Researcher: The surface this minibinder covers is a mostly helical patch on AdhR, an HTH-type transcriptional regulator from Veillonella.

The target is: MKIGEFSKLVGLSISTLRYYEDQGFLHIERQNGIRNYHAEDIGFVQFIKRLKDMGMPLANIKRYADLRYAGGHTVRERMRLLQDHYQFIENGIKQLEGYKNNLEDKLELYEKVIGKESRE

The starting binder is: DSKLEKKIRKLFDKLAKAVIKKDAKKALKIVKKLKKIYEKDPKKEQSELIFKGIQAILKLLQKIGDEDDEGWQKVITALAKLIEAADASQN

The two are predicted to dock like this:
């Protein structure tokens, strides 16, 4: 299918799809000099978008794509890239929970101050 | 690169085109062809996610109306998941 049809199908702009190809995230077949997207590109494009949305560095997204296009023998190395980013996200969650707990402590203190003012 | 793999890829391409055109009748016909192919698959354990994906799309297509944009978005999501499951069994 042509880029316009594919753009509508996956919900990504033509410029985003071109950007993904230019960055090496997508390897799109040419037919008579025109981009020819296939159904198998649907799942991978959406996965690339998820990797971008979760903050994976562009270099790691490219490395993942290179490995995926190299074939099934790279699956363990692809899994390691995802595990590393999973750990980065997990560490970020722990840090944000710490910040949340600090605010909860401060908010609890202020609630006690407001409660004292109401009883006085 | 088997004849069966090429047939499956071609059917997924046709299914994606039918979904773009919101042609539920044609999409149903193609999904039923895919179902028959995967029922004969000697790697039946790897096909379980694929069968789940096929059933999800069949259910969505059977109740979809021509102007049901939300329903067609659900079909697109289910199609992407089915393709991802089929791709994982090969890659």
């Amino acid at each position: 299918m042509k880029i316009g049809e594919f753009s509508k199908l996956v919900g990504l702009s033509i410029s985003t799809l071109r950007y993904y190809e230019d960055q090496g995230f997508l390897h799109i077949e040419r037919q008579n000099g025109i981009r020819n997207y296939h159904a198998e590109d649907i799942g991978f494009v959406q996965f690339i978008k998820r990797l971008k949305d979760m903050g994976m560095p562009l270099a790691n997204i490219k490395r993942y794509a290179d490995l995926r296009y190299a074939g099934g023998h790279t699956v363990r190395e692809r899994m390691r890239l995802l595990q590393d980013h999973y750990q980065f996200i997990e560490n970020g969650i722990k840090q944000l929970e710490g910040y949340k707990n600090n605010l909860e402590d401060k908010l609890e203190l202020y609630e006690k101050v407001i409660g004292k003012e109401s009883r006085e | 690169d088997s004849k069966l793999e090429k047939k499956i890829r071609k059917l997924f391409d046709k299914l994606a085109k039918a979904v773009i055109k919101k042609d539920a009748k044609k999409a149903l016909k193609i999904v039923k062809k895919l179902k028959k192919i995967y029922e004969k698959d000697p790697k039946k354990e790897q096909s379980e996610l694929i069968f789940k994906g096929i059933q999800a799309i069949l259910k969505l297509l059977q109740k979809i109306g021509d102007e049901d944009d939300e329903g067609w978005q659900k079909v697109i999501t289910a199609l992407a998941k089915l393709i991802e499951a089929a791709d994982a069994s090969q890659n």

Modeller: The binder meets that patch mainly through helices 1 and 4. All structures and binding outcomes here are computed, and none has been measured.

Researcher: Binder Q90, on helix 4, has no lasting target contact. Does the Q90W mutant bind more tightly than the start?

Modeller: Yes, it is predicted to, and it becomes the working design. W90 has no lasting contact either, so the contacts leave the gain unexplained.

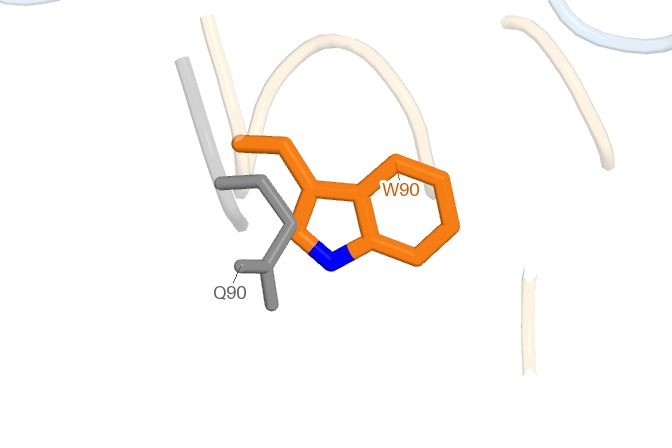
Q90W is shown with the old side chain gray and the new one orange; target residues, blue in close-ups, are too distant to appear. Only one of the repeated predictions is pictured each time, with dashes for its possible hydrogen bonds; only those that persist from model to model count as bonds in the text.

Researcher: I83, on helix 4, rests against target A39, E40 and I42. What is the expected affinity change for I83V?

Modeller: None to speak of, so I83 stays. The shorter valine keeps A39 and E40 but loses I42, apparently at little cost.

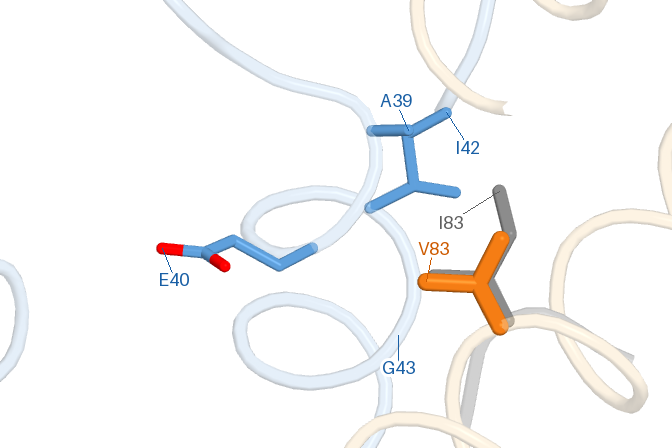
I83V is shown beside target A39, E40, I42 and G43.

Researcher: E84, on helix 4, forms a salt bridge with target R50, and the backbone of loop residue N91 hydrogen-bonds to target R78. Is binding worse or better with E84L+N91D?

Modeller: Far worse, in the prediction, with no reliable bound arrangement. Leucine cannot pair with R50's charge, a plausible cause, though the swaps aren't separated.

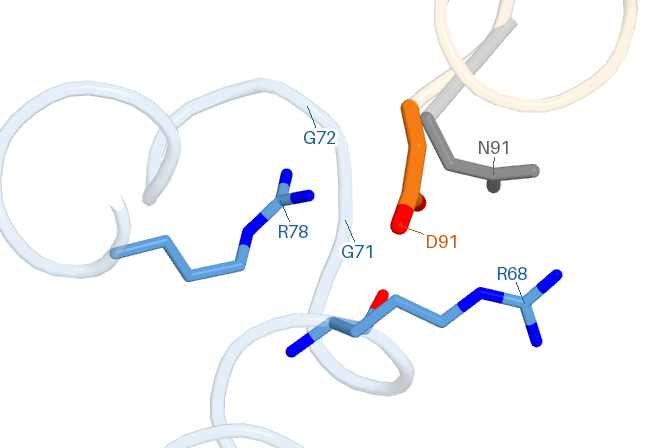
N91D is overlaid on the earlier pose near target R68 and R78.

Researcher: I20, on helix 1, touches target M1, E5 and L9, while D87, on helix 4, pairs with target R68. Is I20L+D87G an improvement?

Modeller: No, it's predicted to be on par, and isn't kept. L20 retains E5 and L9, G87 has no lasting partner, and binder I83 loses target I42. Binder W90 now meets target E40, perhaps compensating.

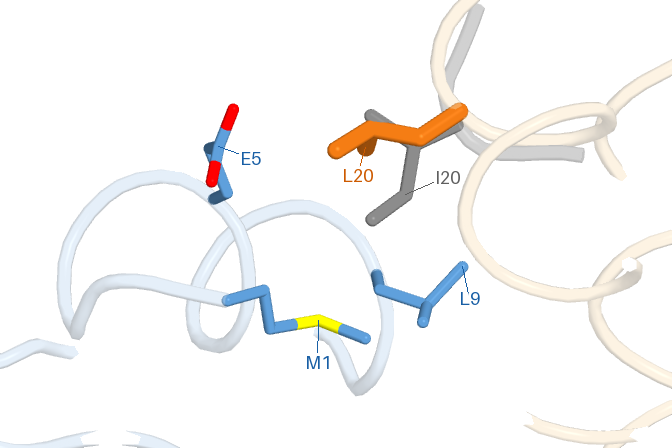
I20L is shown with target M1, E5 and L9.

Researcher: F12, on helix 1, only grazes target A39. What would you expect from F12Y?

Modeller: Expect roughly unchanged binding, so F12 stays. Tyrosine also just brushes A39, and its hydroxyl seems to add nothing.

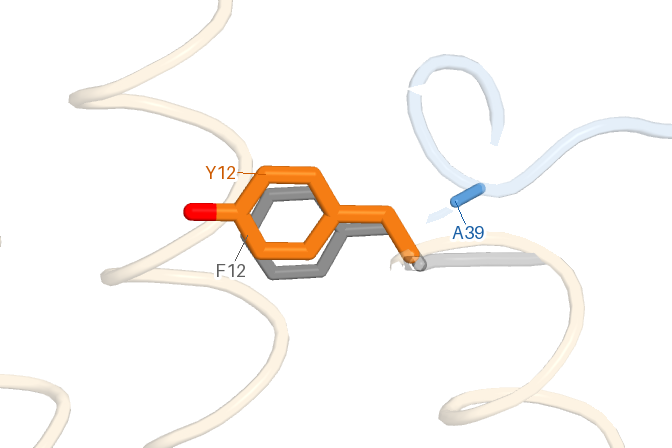
F12Y is shown near target A39.

Researcher: R9, on helix 1, bridges to target E40, and binder N91 has its backbone bond to target R78. Does R9D+N91L bind more tightly than the working design?

Modeller: No, far less tightly as modelled, without a convincing placement. Aspartate would face E40 with a like charge, although N91L may share the blame.

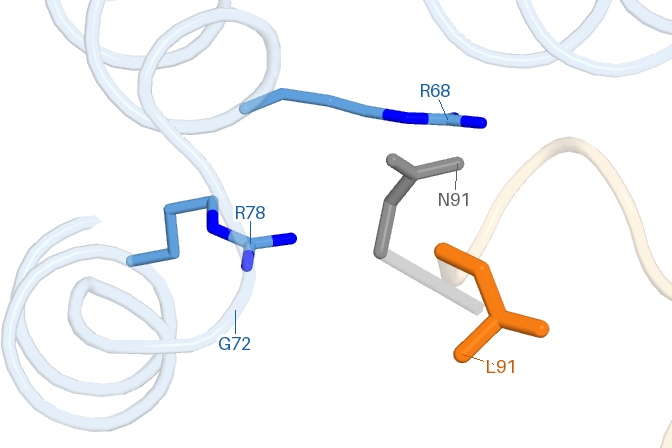
N91L is shown near target R68, G72 and R78.

Researcher: What is the expected affinity change for E84Y alone, replacing the partner of target R50?

Modeller: A large decrease, with no dependable docking. This isolates position 84: losing the salt bridge, adding a bulky ring, or both probably undo the fit.

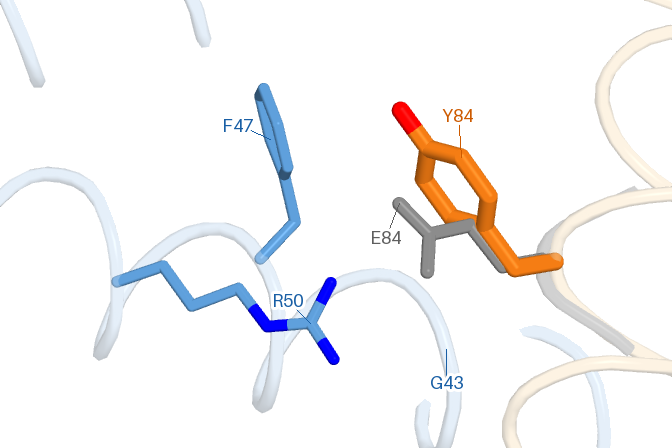
E84Y is shown with target G43, F47 and R50.

Researcher: I20E+E84I changes the residue against target M1, E5 and L9, along with that same R50 partner. Is binding worse or better?

Modeller: It's computed to be far worse, and the binder's placement is uncertain. Again R50 loses its acid, and glutamate at position 20 may also suit nonpolar L9 and acidic E5 poorly.

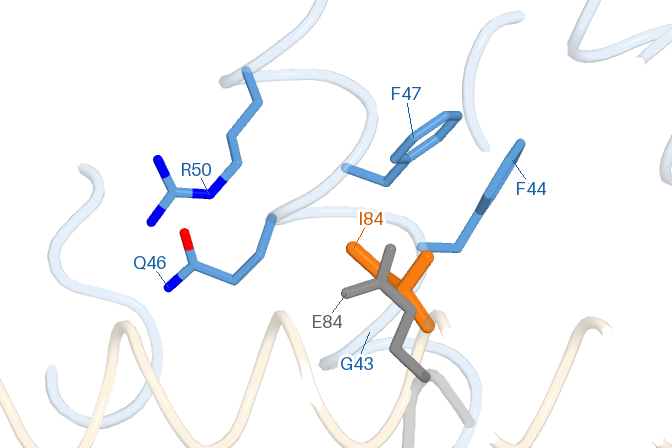
E84I is shown with target G43, F44, Q46, F47 and R50.

Researcher: Is I20V+I83M an improvement? It alters the isoleucine on target M1, E5 and L9, and the one on target A39, E40 and I42.

Modeller: Yes, a large predicted improvement, and both swaps join the working design. V20 touches E5 and L9, while M83 touches A39 and I42. Binder K17 regains a salt bridge to target E5, and target E40 gains packing from W90 and a hydrogen bond from N91. A smaller valine and flexible methionine may let the helices settle better, but neither earns the credit alone.

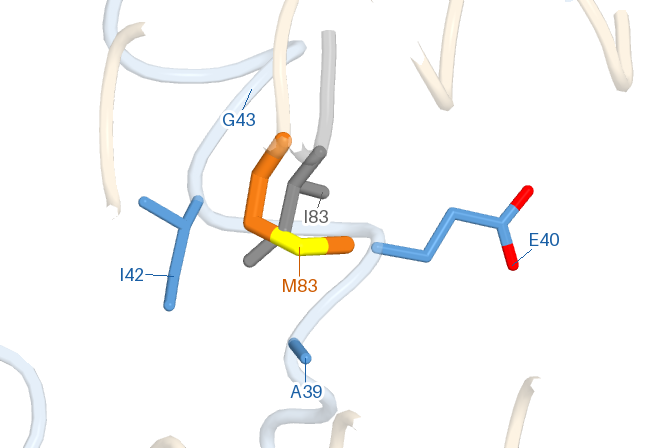
I83M is shown beside target A39, E40, I42 and G43.

Researcher: On helix 1, D13 lies against target H38, hydrogen-bonding to it and to the A39 backbone. Binder A16 skims target M1, L9, A39 and I42. What would you expect from D13T+A16K?

Modeller: Expect much weaker binding, likely, as no trustworthy complex emerges. Threonine may not reproduce aspartate's hydrogen bonds, and lysine may crowd a largely nonpolar spot.

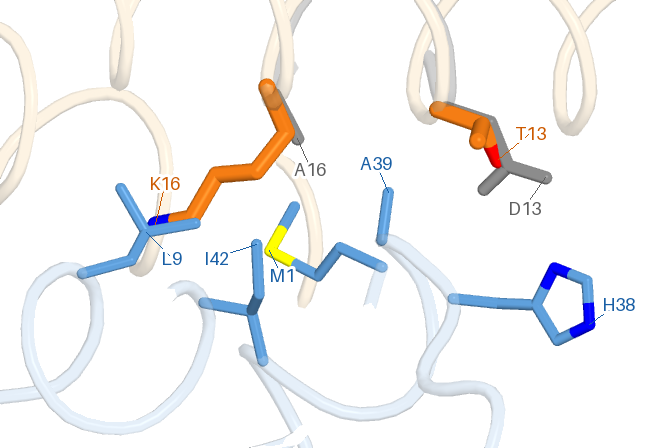
D13T+A16K is overlaid on the earlier pose with target M1, L9, H38, A39 and I42.

Researcher: L79, on helix 4, lightly brushes target L9 and I42. Does L79W bind more tightly?

Modeller: No, far less tightly by prediction. W79 does press against both, but binder K17 loses its bridge to target E5, and N91 its bond to target E40. The large ring may shift the binder, costing more than is gained by moving binder D87 away from E40's like charge.

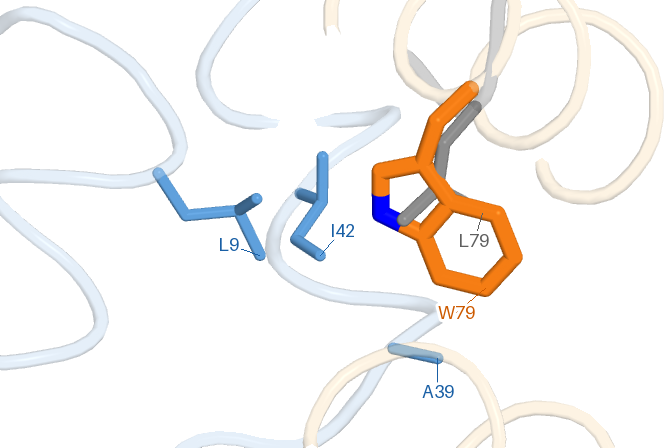
L79W is shown with target L9, A39 and I42.

Researcher: Binder D87 pairs with target R68 but sits near acidic E40. Binder N91 touches R68 and bonds to target E40 and R78. What is the expected affinity change for D87E+N91H?

Modeller: An increase, and both swaps are carried forward. E87 keeps the R68 bridge and lies against target G43 and F44. H91 packs against and hydrogen-bonds to E40 and R68, keeping the backbone bond to R78. Binder V20 and E84 add packing against target K8 and R50, respectively. The longer acid may ease repulsion while histidine fills space, though their shares are unknown.

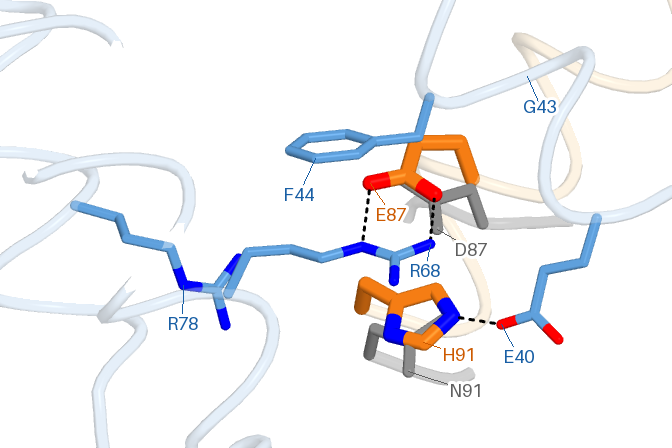
D87E+N91H is shown with target E40, G43, F44, R68 and R78.

Researcher: A24, on helix 2, makes no persistent target contact. Is binding worse or better with A24I?

Modeller: Worse, as modelled. I24 finds no partner either, and the packing just gained by binder V20 and E84 disappears, suggesting an indirect effect of the added bulk.

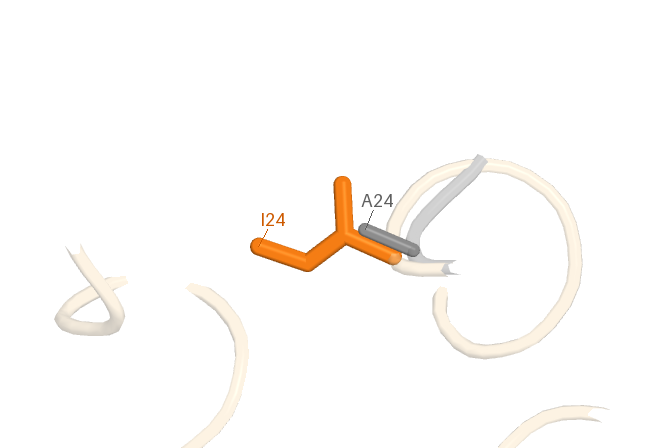
A24I is shown with no target residue close enough to draw.

Researcher: Binder E87 lies on target G43 and F44 and bridges to R68. Is E87Q an improvement?

Modeller: No, it's a large predicted step backward. Q87 touches F44 and R68 and bonds to the F44 backbone, but the salt bridge is gone. Binder V20, A80 and E84 lose packing against target K8, Q46 and R50, respectively, though E84 gains G43. Since glutamine is about glutamate's size, charge probably matters in this design, even though the earlier mutant carrying D87G held level without it.

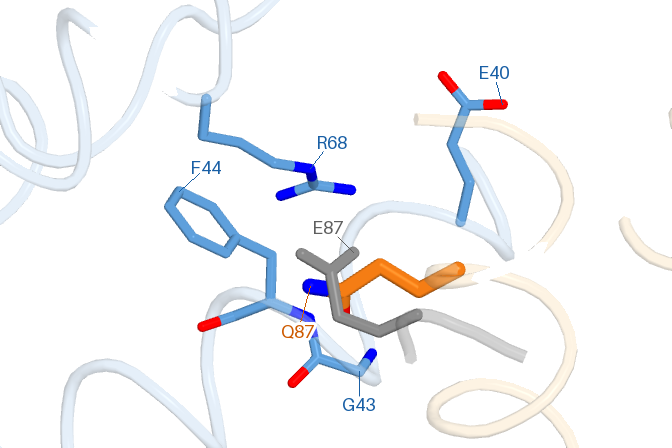
E87Q is shown with target E40, G43, F44 and R68.

Researcher: D13P+E87R replaces the aspartate bonded to target H38 and A39, and the glutamate paired with target R68. What would you expect?

Modeller: Expect far weaker binding, probably, with no credible bound position. Proline could disturb helix 1 and forfeit those bonds, while arginine could repel R68.

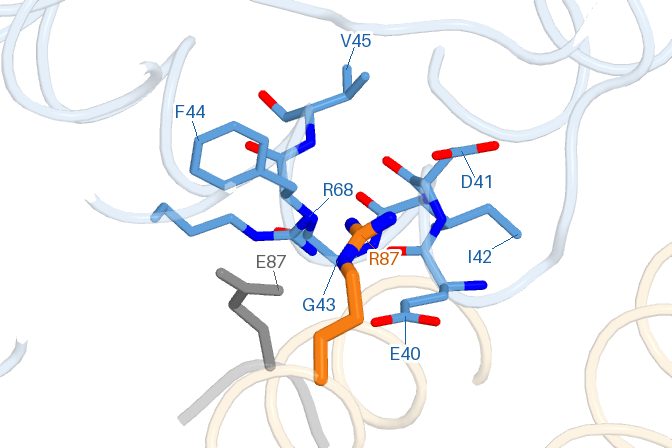
E87R is overlaid on the earlier pose near target E40, G43, F44 and R68.

Researcher: I64 sits in a binder loop without a stable target contact. Does I64V bind more tightly?

Modeller: No, it's predicted to bind about as tightly, so I64 stays. V64 also lacks a partner, which may explain the tolerance, although binder L79 now rests on target L9.

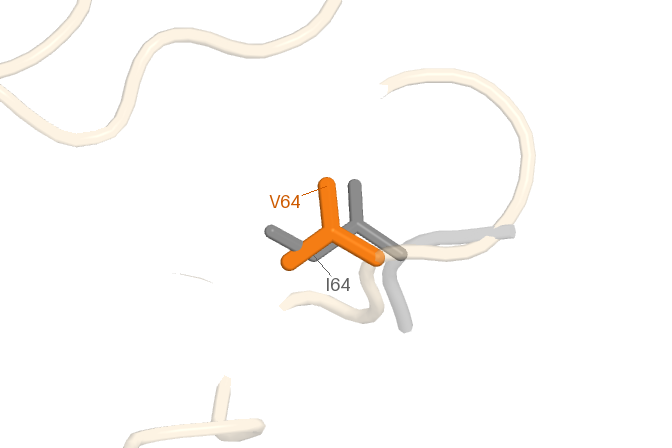
I64V is shown with no target residue near enough to appear.

Researcher: Which design comes out best overall?

Modeller: The one carrying I20V+I83M+D87E+Q90W+N91H, predicted to bind far better than the start, with a confidently modelled interface.

Its sequence is: DSKLEKKIRKLFDKLAKAVVKKDAKKALKIVKKLKKIYEKDPKKEQSELIFKGIQAILKLLQKIGDEDDEGWQKVITALAKLMEAAEASWH

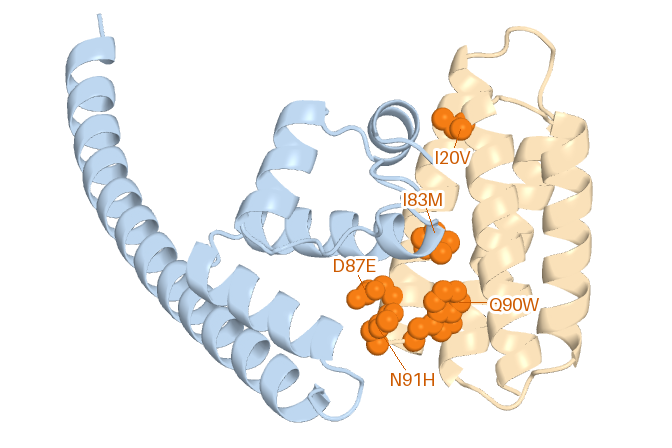
The final complex shows the target in pale blue, the binder in pale orange, and side chains that differ from the start as orange spheres.

Researcher: What does this target want from a binder?

Modeller: The predictions favor complementary charges: binder R9 and K17 facing target E40 and E5, and binder E84 and E87 facing target R50 and R68. They also favor hydrogen bonders, with binder D13 at target H38 and A39, and binder H91 at target E40, R68 and R78. Moderate nonpolar side chains supply packing, with binder V20 and I76 on target L9, and M83 on target A39 and I42. Tryptophan is favored at position 90, where it ends up against E40.

They argue against extra bulk at binder positions 24 and 79, neutralizing E87 in the final setting, and hydrophobic replacements for E84. Reversing the charge at 9 or 87, replacing D13, or putting a charge at 16 or 20 also looks risky, though that evidence comes only from paired swaps.